# Nanobody variants against a Haliscomenobacter helix-turn-helix domain protein

The target is a helix-turn-helix domain protein from Haliscomenobacter.

Target sequence: MNTVITPKIVASNVRIWRGHLGIKQHVVAAELGVCRKWYGDLENGRVRFKVDQLLVIAQLFNISPGEFFKEKIDFEKQKIAPPRI

Starting nanobody, numbered sequentially along the chain: EVQLLESGGGLVQPGGSLRLSCAASGRTFSNYAVGWFRQAPGKGREFVATIRPSGIVAYYGDSVKGRFTISRDNSKNTAYLQMNSLRAEDTAVYYCAAARMRGTEATSESDYDYWGQGTQVTVSS

Folding the sequences together gives this model.
């Protein structure tokens, strides 16, 4: 039985991907037009990401937005990410 | 406060190309989204393109997709609009604009706080 994907799992996946890529929180905050503290709240799951924010972050990370909705992250697959248009 | 200055406008034949520049001065350029808008004679101001602070994420108006490319070089505090396959209907004054770091949409004129003076682009046979 698979775990239901929740907003907290999505936030955790964003945080894990950001850390893997070596991207600092303030870079993502600037990209979203939010302050660093608010971005921290998004990543910790205290505030929910909007869909458009997740799409922007996926483009910034050069990965499919679907990666944020996986139970199990596979970093090797992202070497073949789709075009950023 | 950010001051913006457009350059690179001019007269070009249909099918030609032109590159506009938007030089920014003042505070941290890298915290702003940069957009291009245009206004043809007798028309309202139309969204052309916007690029987020990283320089990686960009959006385009439907009328310019595939022909125009927005980019930025944060080390030079400059944004660019490469315009290819120009058509007569692209004739307009092109304005560079910057949006403060907040909010997620920057495709509306009202999202932008700072504006340049505009540069004329004329596409004529």
């Amino acid at each position: 039985m698979n775990t239901v994907i929740t907003p907290k799992i999505v936030a955790s996946n964003v945080r894990i991907w950001r850390g893997h890529l070596g991207i600092k929180q303030h870079v993502v905050a600037a990209e979203l037009g939010v302050c660093r503290k608010w971005y921290g709240d998004l990543e910790n799951g205290r505030v929910r990401f909007k869909v458009d924010q997740l799409l922007v972050i996926a483009q910034l990370f050069n990965i499919s937005p679907g990666e944020f909705f996986k139970e199990k992250i596979d970093f090797e697959k992202q070497k073949i990410a789709p075009p950023r248009i | 406060e950010v001051q913006l200055l457009e350059s690179g406008g001019g007269l070009v034949q249909p099918g030609g190309s032109l590159r506009l520049s938007c030089a920014a001065s003042g505070r941290t350029f890298s915290n702003y989204a940069v957009g291009w808008f245009r206004q043809a004679p007798g028309k309202g101001r139309e969204f052309v393109a916007t690029i987020r602070p990283s320089g990686i994420v960009a959006y385009y108006g439907d009328s310019v997709k595939g022909r125009f490319t927005i980019s930025r070089d944060n080390s030079k505090n400059t944004a660019y609009l490469q315009m290819n396959s120009l058509r007569a209907e692209d004739t307009a004054v092109y304005y560079c604009a910057a949006a403060r770091m907040r909010g997620t949409e920057a495709t509306s004129e009202s999202d932008y706080d700072y504006w340049g003076q505009g540069t004329q682009v004329t596409v004529s046979s």

All structures and outcomes are computational predictions, and none has been confirmed by experiment.

## 1. R102G

This change removes the side chain of CDR3 residue Arg102, which has no consistent contact with the target. Predicted binding is essentially unchanged, so the starting design remains the template. Gly102 only grazes target Gly33, and the arginine probably has little to contribute in this pose.

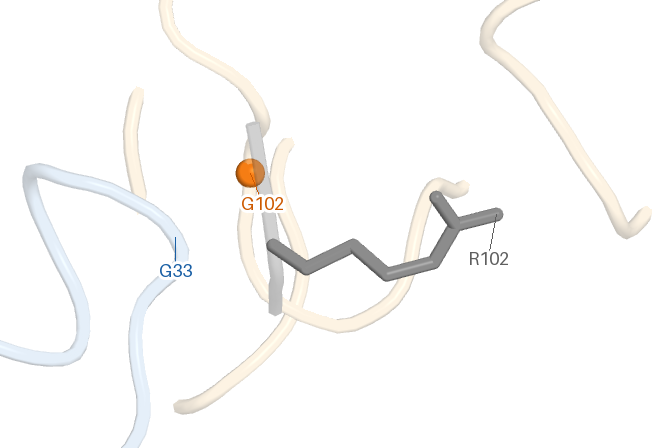
R102G near target Gly33, with the old binder overlaid on the new pose, the old side chain gray, the new residue orange and the target blue. Only one of the repeated predictions is pictured each time, with dashes for its possible hydrogen bonds; the discussion ignores those that don't recur across predictions.

## 2. M101R

Met101, in CDR3, lightly brushes target Ala30 and Gly33. Replacing it with arginine is predicted to strengthen binding greatly, and this variant becomes the template. Arg101 packs against target Cys35, although binder Arg52 loses its contact with target Val56. The longer side chain may anchor CDR3 on the target loop that runs from Gly33 to Cys35.

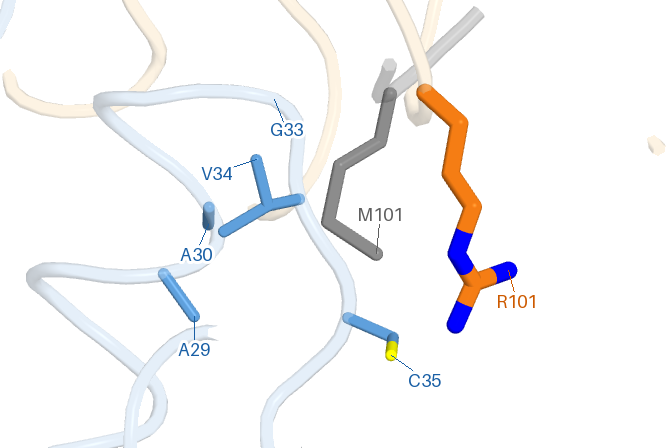
M101R with target Ala29, Ala30, Gly33, Val34 and Cys35.

## 3. R102G

In the new template, binder Arg102 hydrogen-bonds to the backbone of target Ala30 and Glu31, and it meets target Gly33 through both packing and a backbone hydrogen bond. Glycine here is expected neither to help nor to hurt, and the template is kept.

Gly102 retains only a faint contact with Gly33. Binder Thr104 gains a backbone hydrogen bond with target Leu32 while leaving target Asp52, so a shift in the loop may offset the lost bonds.

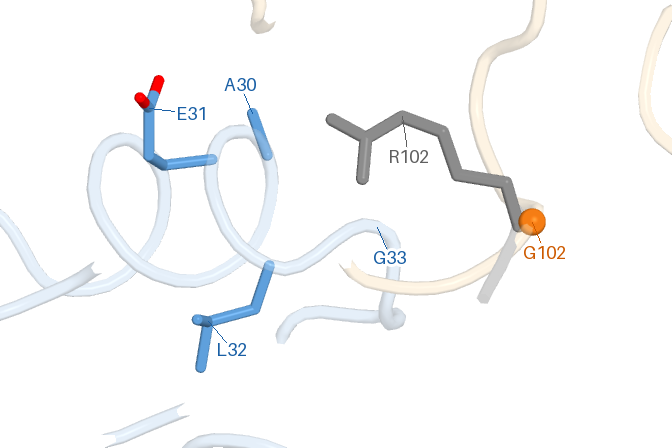
R102G with target Ala30, Glu31, Leu32 and Gly33.

## 4. R52L and G103L

Arg52 in CDR2 rests against target Glu31, and Gly103 in CDR3 skims target Leu32. Leucine at both positions is expected to help, and the pair joins Arg101 in the template.

Leu52 packs against both Glu31 and Val56 of the target. Leu103 remains marginal to Leu32, but neighboring Thr104 now hydrogen-bonds to that residue's backbone. Better nonpolar packing and a more restrained CDR3 are both plausible reasons, and neither change can be credited alone.

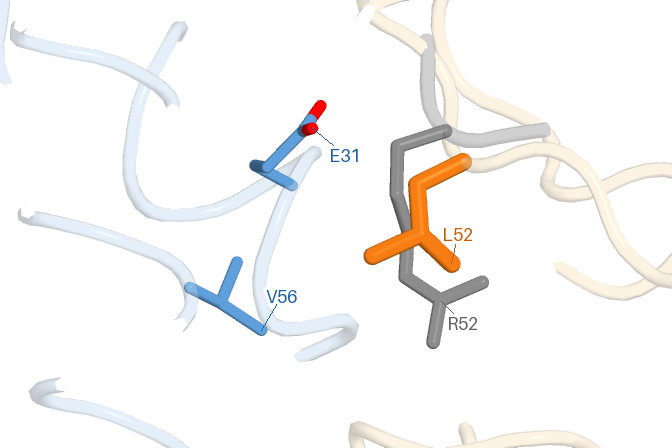
R52L with target Glu31 and Val56.

## 5. R100Q and E105Y

Both CDR3 residues are peripheral, with Arg100 just reaching target Gly33 and Glu105 just reaching target Asp52. Together the changes leave predicted binding about level, and they are not carried forward.

Gln100 stays at the margin, while Tyr105 lies against target Asp52 and Val56. Binder Thr104, however, loses its hydrogen bond and packing with target Leu32, which may cancel the benefit of the new aromatic contact.

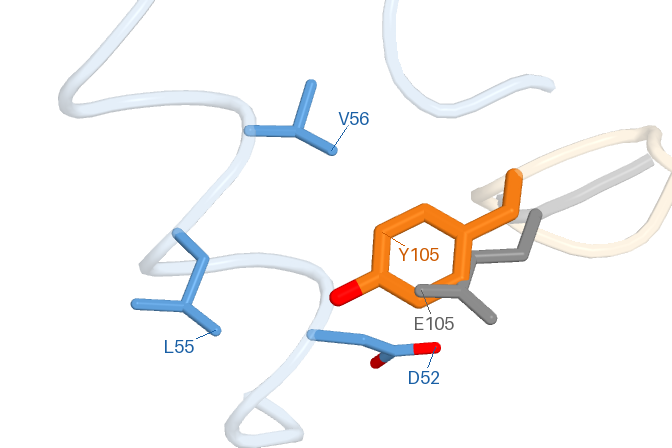
E105Y with target Asp52, Leu55 and Val56.

## 6. S54Y and Y59T

In CDR2, Ser54 hydrogen-bonds to target Glu31 through both backbone and side chain, and Tyr59 grazes target Val56. The double change is predicted to weaken binding sharply and is dropped. The variant has no reliable pose, so its contacts are unknown. A bulky ring may not fit where serine meets the carboxylate, though losing Tyr59 could also be responsible.

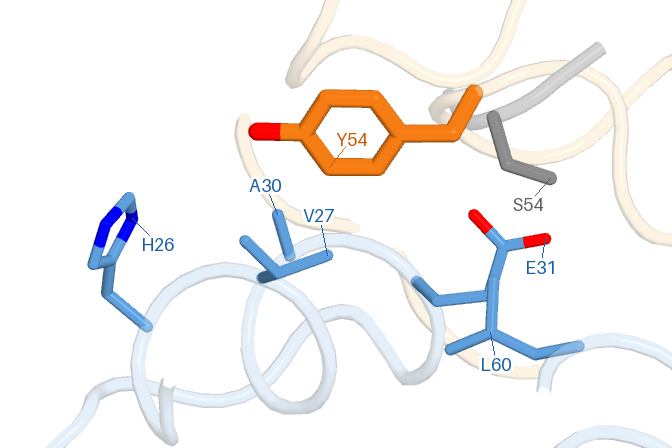
S54Y overlaid on the template's pose, with target His26, Val27, Ala30, Glu31 and Leu60.

## 7. L52F and R101K

Binder Leu52 sits against target Glu31 and Val56, and binder Arg101 against target Val34 and Cys35. These changes are expected to hurt considerably, so the template stands.

Phe52 keeps the leucine's partners, but Lys101 only brushes target Leu32 and Gly33. Binder Arg102 stops packing on Gly33, and binder Thr104 lets go of Leu32. CDR2 gains packing from Val57 to target Leu60 and a hydrogen bond from Tyr59 to target Gln59, apparently too little to compensate. Lysine may be a poor substitute for arginine's flat guanidinium group, or the larger Phe52 may displace CDR3.

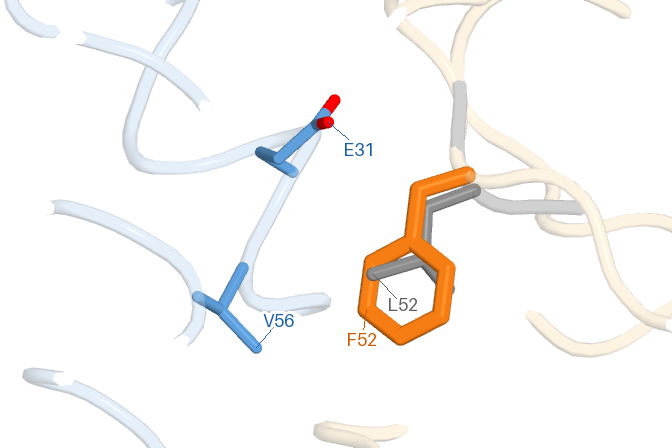
L52F with target Glu31 and Val56.

## 8. L52I

Binder Leu52, in contact with target Glu31 and Val56, is exchanged for its isomer. A large loss of binding is predicted, and leucine stays. No dependable pose emerges to explain the result. Isoleucine branches next to the backbone, unlike leucine or the original arginine, which suggests that shape matters here more than hydrophobicity alone.

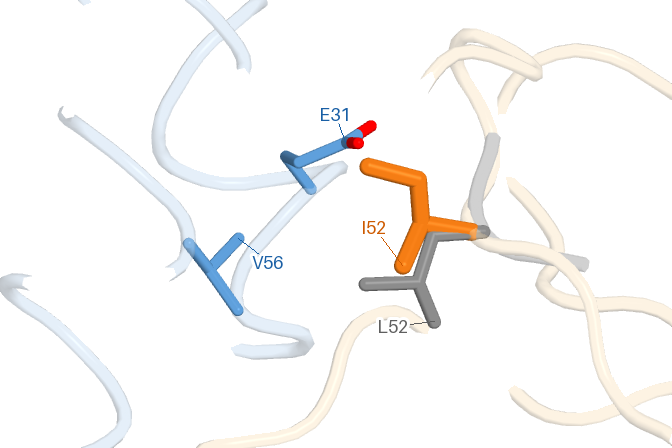
L52I overlaid on the template's pose, with target Glu31 and Val56.

## 9. V57P and R100K

Val57 in CDR2 packs against target Val56 and Gln59, while Arg100 in CDR3 lies at the edge of target Gly33. The pair is predicted to weaken binding markedly and is set aside. The complex cannot be modelled with confidence. Proline removes a backbone amide hydrogen and could distort CDR2, but its effect is not separated from that of Lys100.

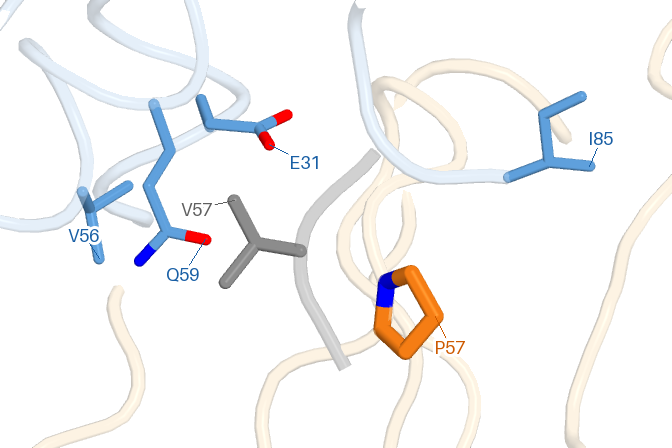
V57P overlaid on the template's pose, with target Glu31, Val56, Gln59 and Ile85.

## 10. Y59E

Binder Tyr59 makes only slight contact with target Val56. Glutamate in its place is expected to hurt badly, leaving the template as it is.

Glu59 has no lasting target contact. In CDR3, Arg102 loses its hydrogen bond to target Ala30 and its packing on target Gly33, and Thr104 loses its hydrogen bond to target Leu32. The tyrosine may support the binding loops indirectly, or a negative charge may be unwelcome near a surface bearing target Glu31 and Asp52.

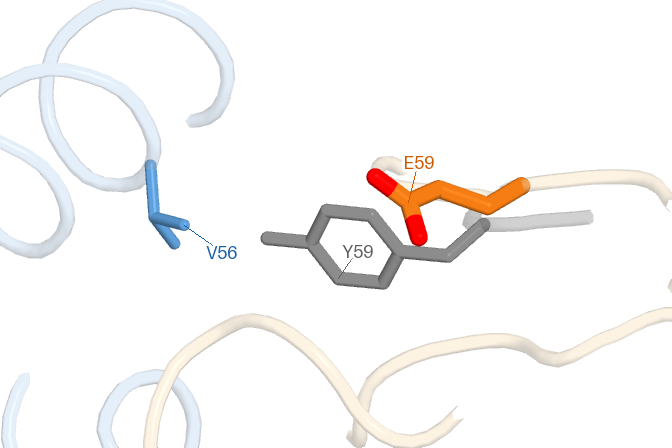
Y59E with target Val56.

## 11. S54M and R102L

Binder Ser54 hydrogen-bonds to target Glu31, and binder Arg102 to the target backbone at Ala30, Glu31 and Gly33. Making both nonpolar is predicted to weaken binding severely, and neither change is kept. The pose becomes uncertain. Neither new side chain can donate a hydrogen bond, so polar target groups may be covered without a partner.

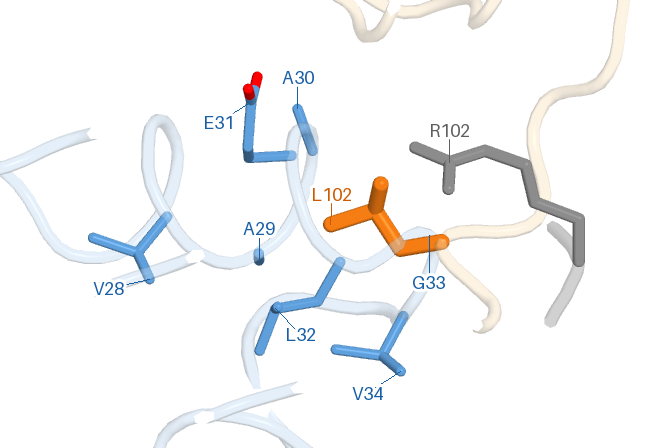
R102L overlaid on the template's pose, with target Val28 through Val34.

## 12. G55L and R102F

Gly55 in CDR2 has no regular target contact, whereas Arg102 in CDR3 bonds to the target backbone around Glu31. This variant is expected to hurt binding substantially and is not adopted. It yields no trustworthy pose. Phenylalanine adds bulk without arginine's donors, and leucine may strain a CDR2 turn that relies on glycine. Either could account for the loss.

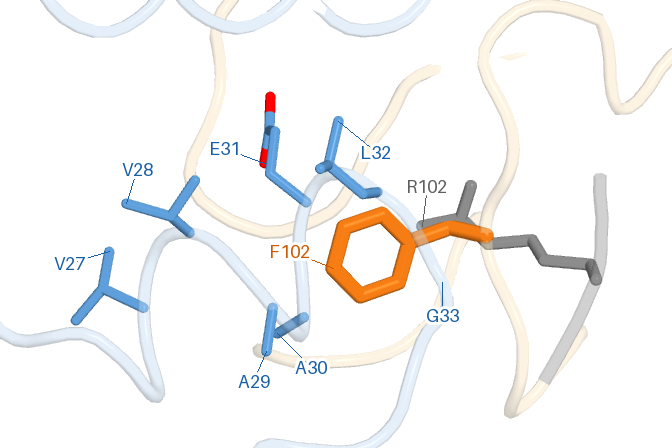
R102F overlaid on the template's pose, with target Val27 through Gly33.

## 13. N31F and G55I

Asn31 in CDR1 brushes target Ala30, and Gly55 in CDR2 makes no stable contact. With both enlarged, predicted binding is far weaker, and the template is retained. Again the pose is unresolved. The two variants that replace Gly55 fare alike, consistent with a need for glycine's backbone freedom, but each carries a second change.

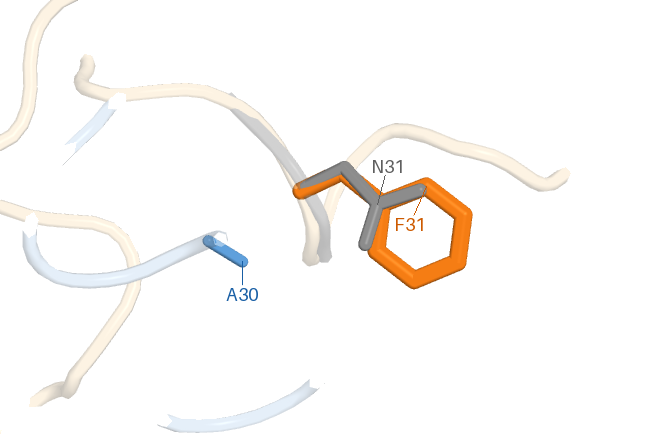
N31F overlaid on the template's pose, with target Ala30.

## 14. R102G

Binder Arg102 still engages target Ala30, Glu31 and Gly33, now in a template containing Leu52 and Leu103. Here glycine is predicted to weaken binding greatly, so arginine stays.

Gly102 keeps only the backbone hydrogen bond with Gly33. Binder Arg101 loses target Cys35 and binder Thr104 loses target Leu32, although binder Val57 gains target Leu60. Arg102 has the same contacts as in variant 3, where its removal is neutral, so those contacts alone do not explain the difference. With the leucines present, CDR3 may be less able to rearrange and compensate.

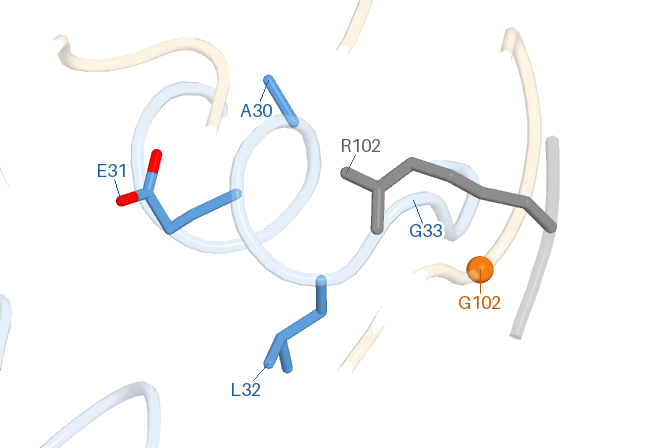
R102G with target Ala30, Glu31, Leu32 and Gly33.

## 15. I56Q and T104E

Ile56 in CDR2 packs against target Leu60. Thr104 in CDR3 hydrogen-bonds to the backbone of target Leu32 and nestles among target Leu32, Asp52, Gln53 and Val56. The changes are expected to hurt a great deal and are discarded. No convincing pose is found. Glutamine would weaken a hydrophobic contact, and glutamate would put a negative charge beside Asp52, but their shares are unknown.

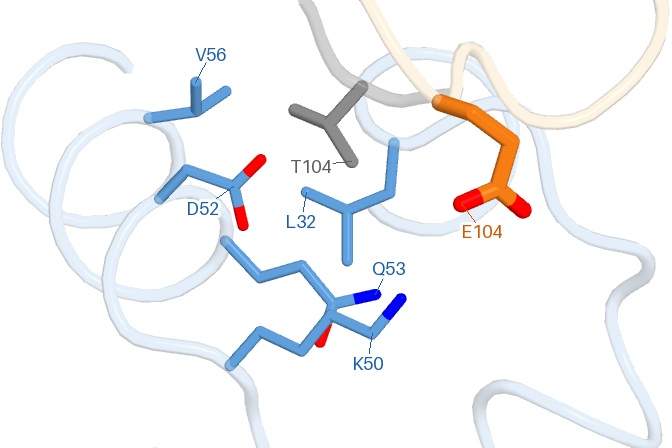
T104E overlaid on the template's pose, with target Leu32, Lys50, Asp52, Gln53 and Val56.

## 16. V57Y

Binder Val57 lies against Val56 and Gln59 on a target helix. Tyrosine is predicted to weaken binding steeply, and valine is retained. The variant lacks a well-defined pose, but the ring is plausibly too large for the space against the helix.

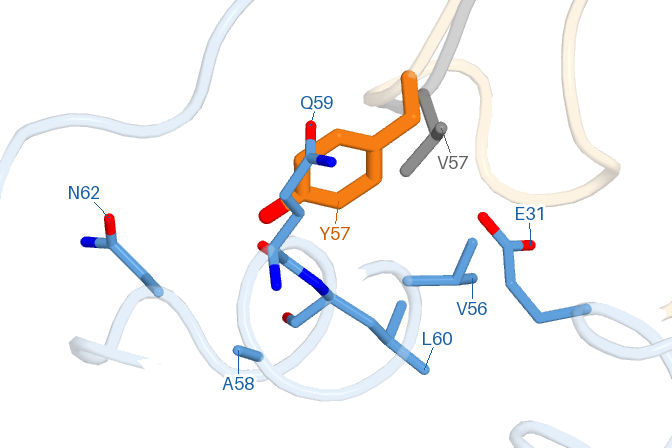
V57Y overlaid on the template's pose, with target Glu31, Val56, Ala58, Gln59, Leu60 and Asn62.

## Best design and target preferences

The best design is variant 4, which carries R52L, M101R and G103L. It has a confidently modelled interface and is predicted to bind far more strongly than the starting nanobody.

Best design: EVQLLESGGGLVQPGGSLRLSCAASGRTFSNYAVGWFRQAPGKGREFVATILPSGIVAYYGDSVKGRFTISRDNSKNTAYLQMNSLRAEDTAVYYCAAARRRLTEATSESDYDYWGQGTQVTVSS

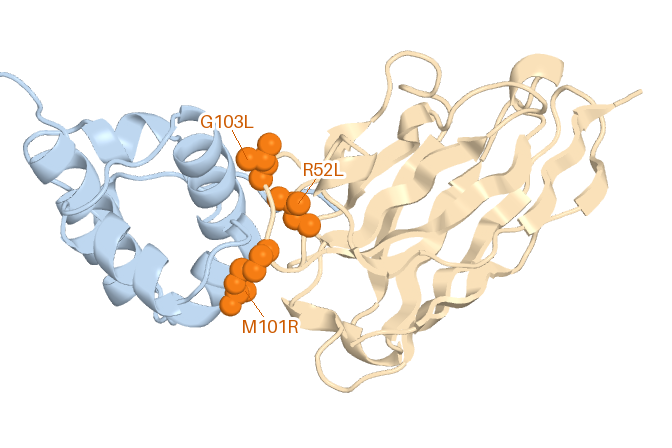
The whole final complex, with the target pale blue, the binder pale orange and the side chains that differ from the start as orange spheres.

The predictions favor a binder that grips target residues Ala30 to Cys35 and the helical face from Asp52 to Leu60. In CDR2, this means leucine at 52 against target Glu31 and Val56, Pro53 against target Ala30 and Glu31, and a small hydrogen-bonding residue at 54 for Glu31. Aliphatic Ile56 and Val57 cover target Val56, Gln59 and Leu60.

In CDR3, the predictions favor arginine at 101 against target Val34 and Cys35, the largest gain traced to a single change. They also favor arginine at 102 to bond with the target backbone once Leu52 and Leu103 are present, and a small, neutral threonine at 104 beside target Leu32 and Asp52.

On single-change evidence, the residues to avoid in this design are isoleucine at 52, tyrosine at 57, glutamate at 59 and glycine at 102. Paired changes argue less firmly against bulk at 54 or 55, proline at 57, lysine at 101, hydrophobic residues at 102 and glutamate at 104. New contacts appear to offer little when they come at the cost of CDR3's hold on target Leu32 to Cys35.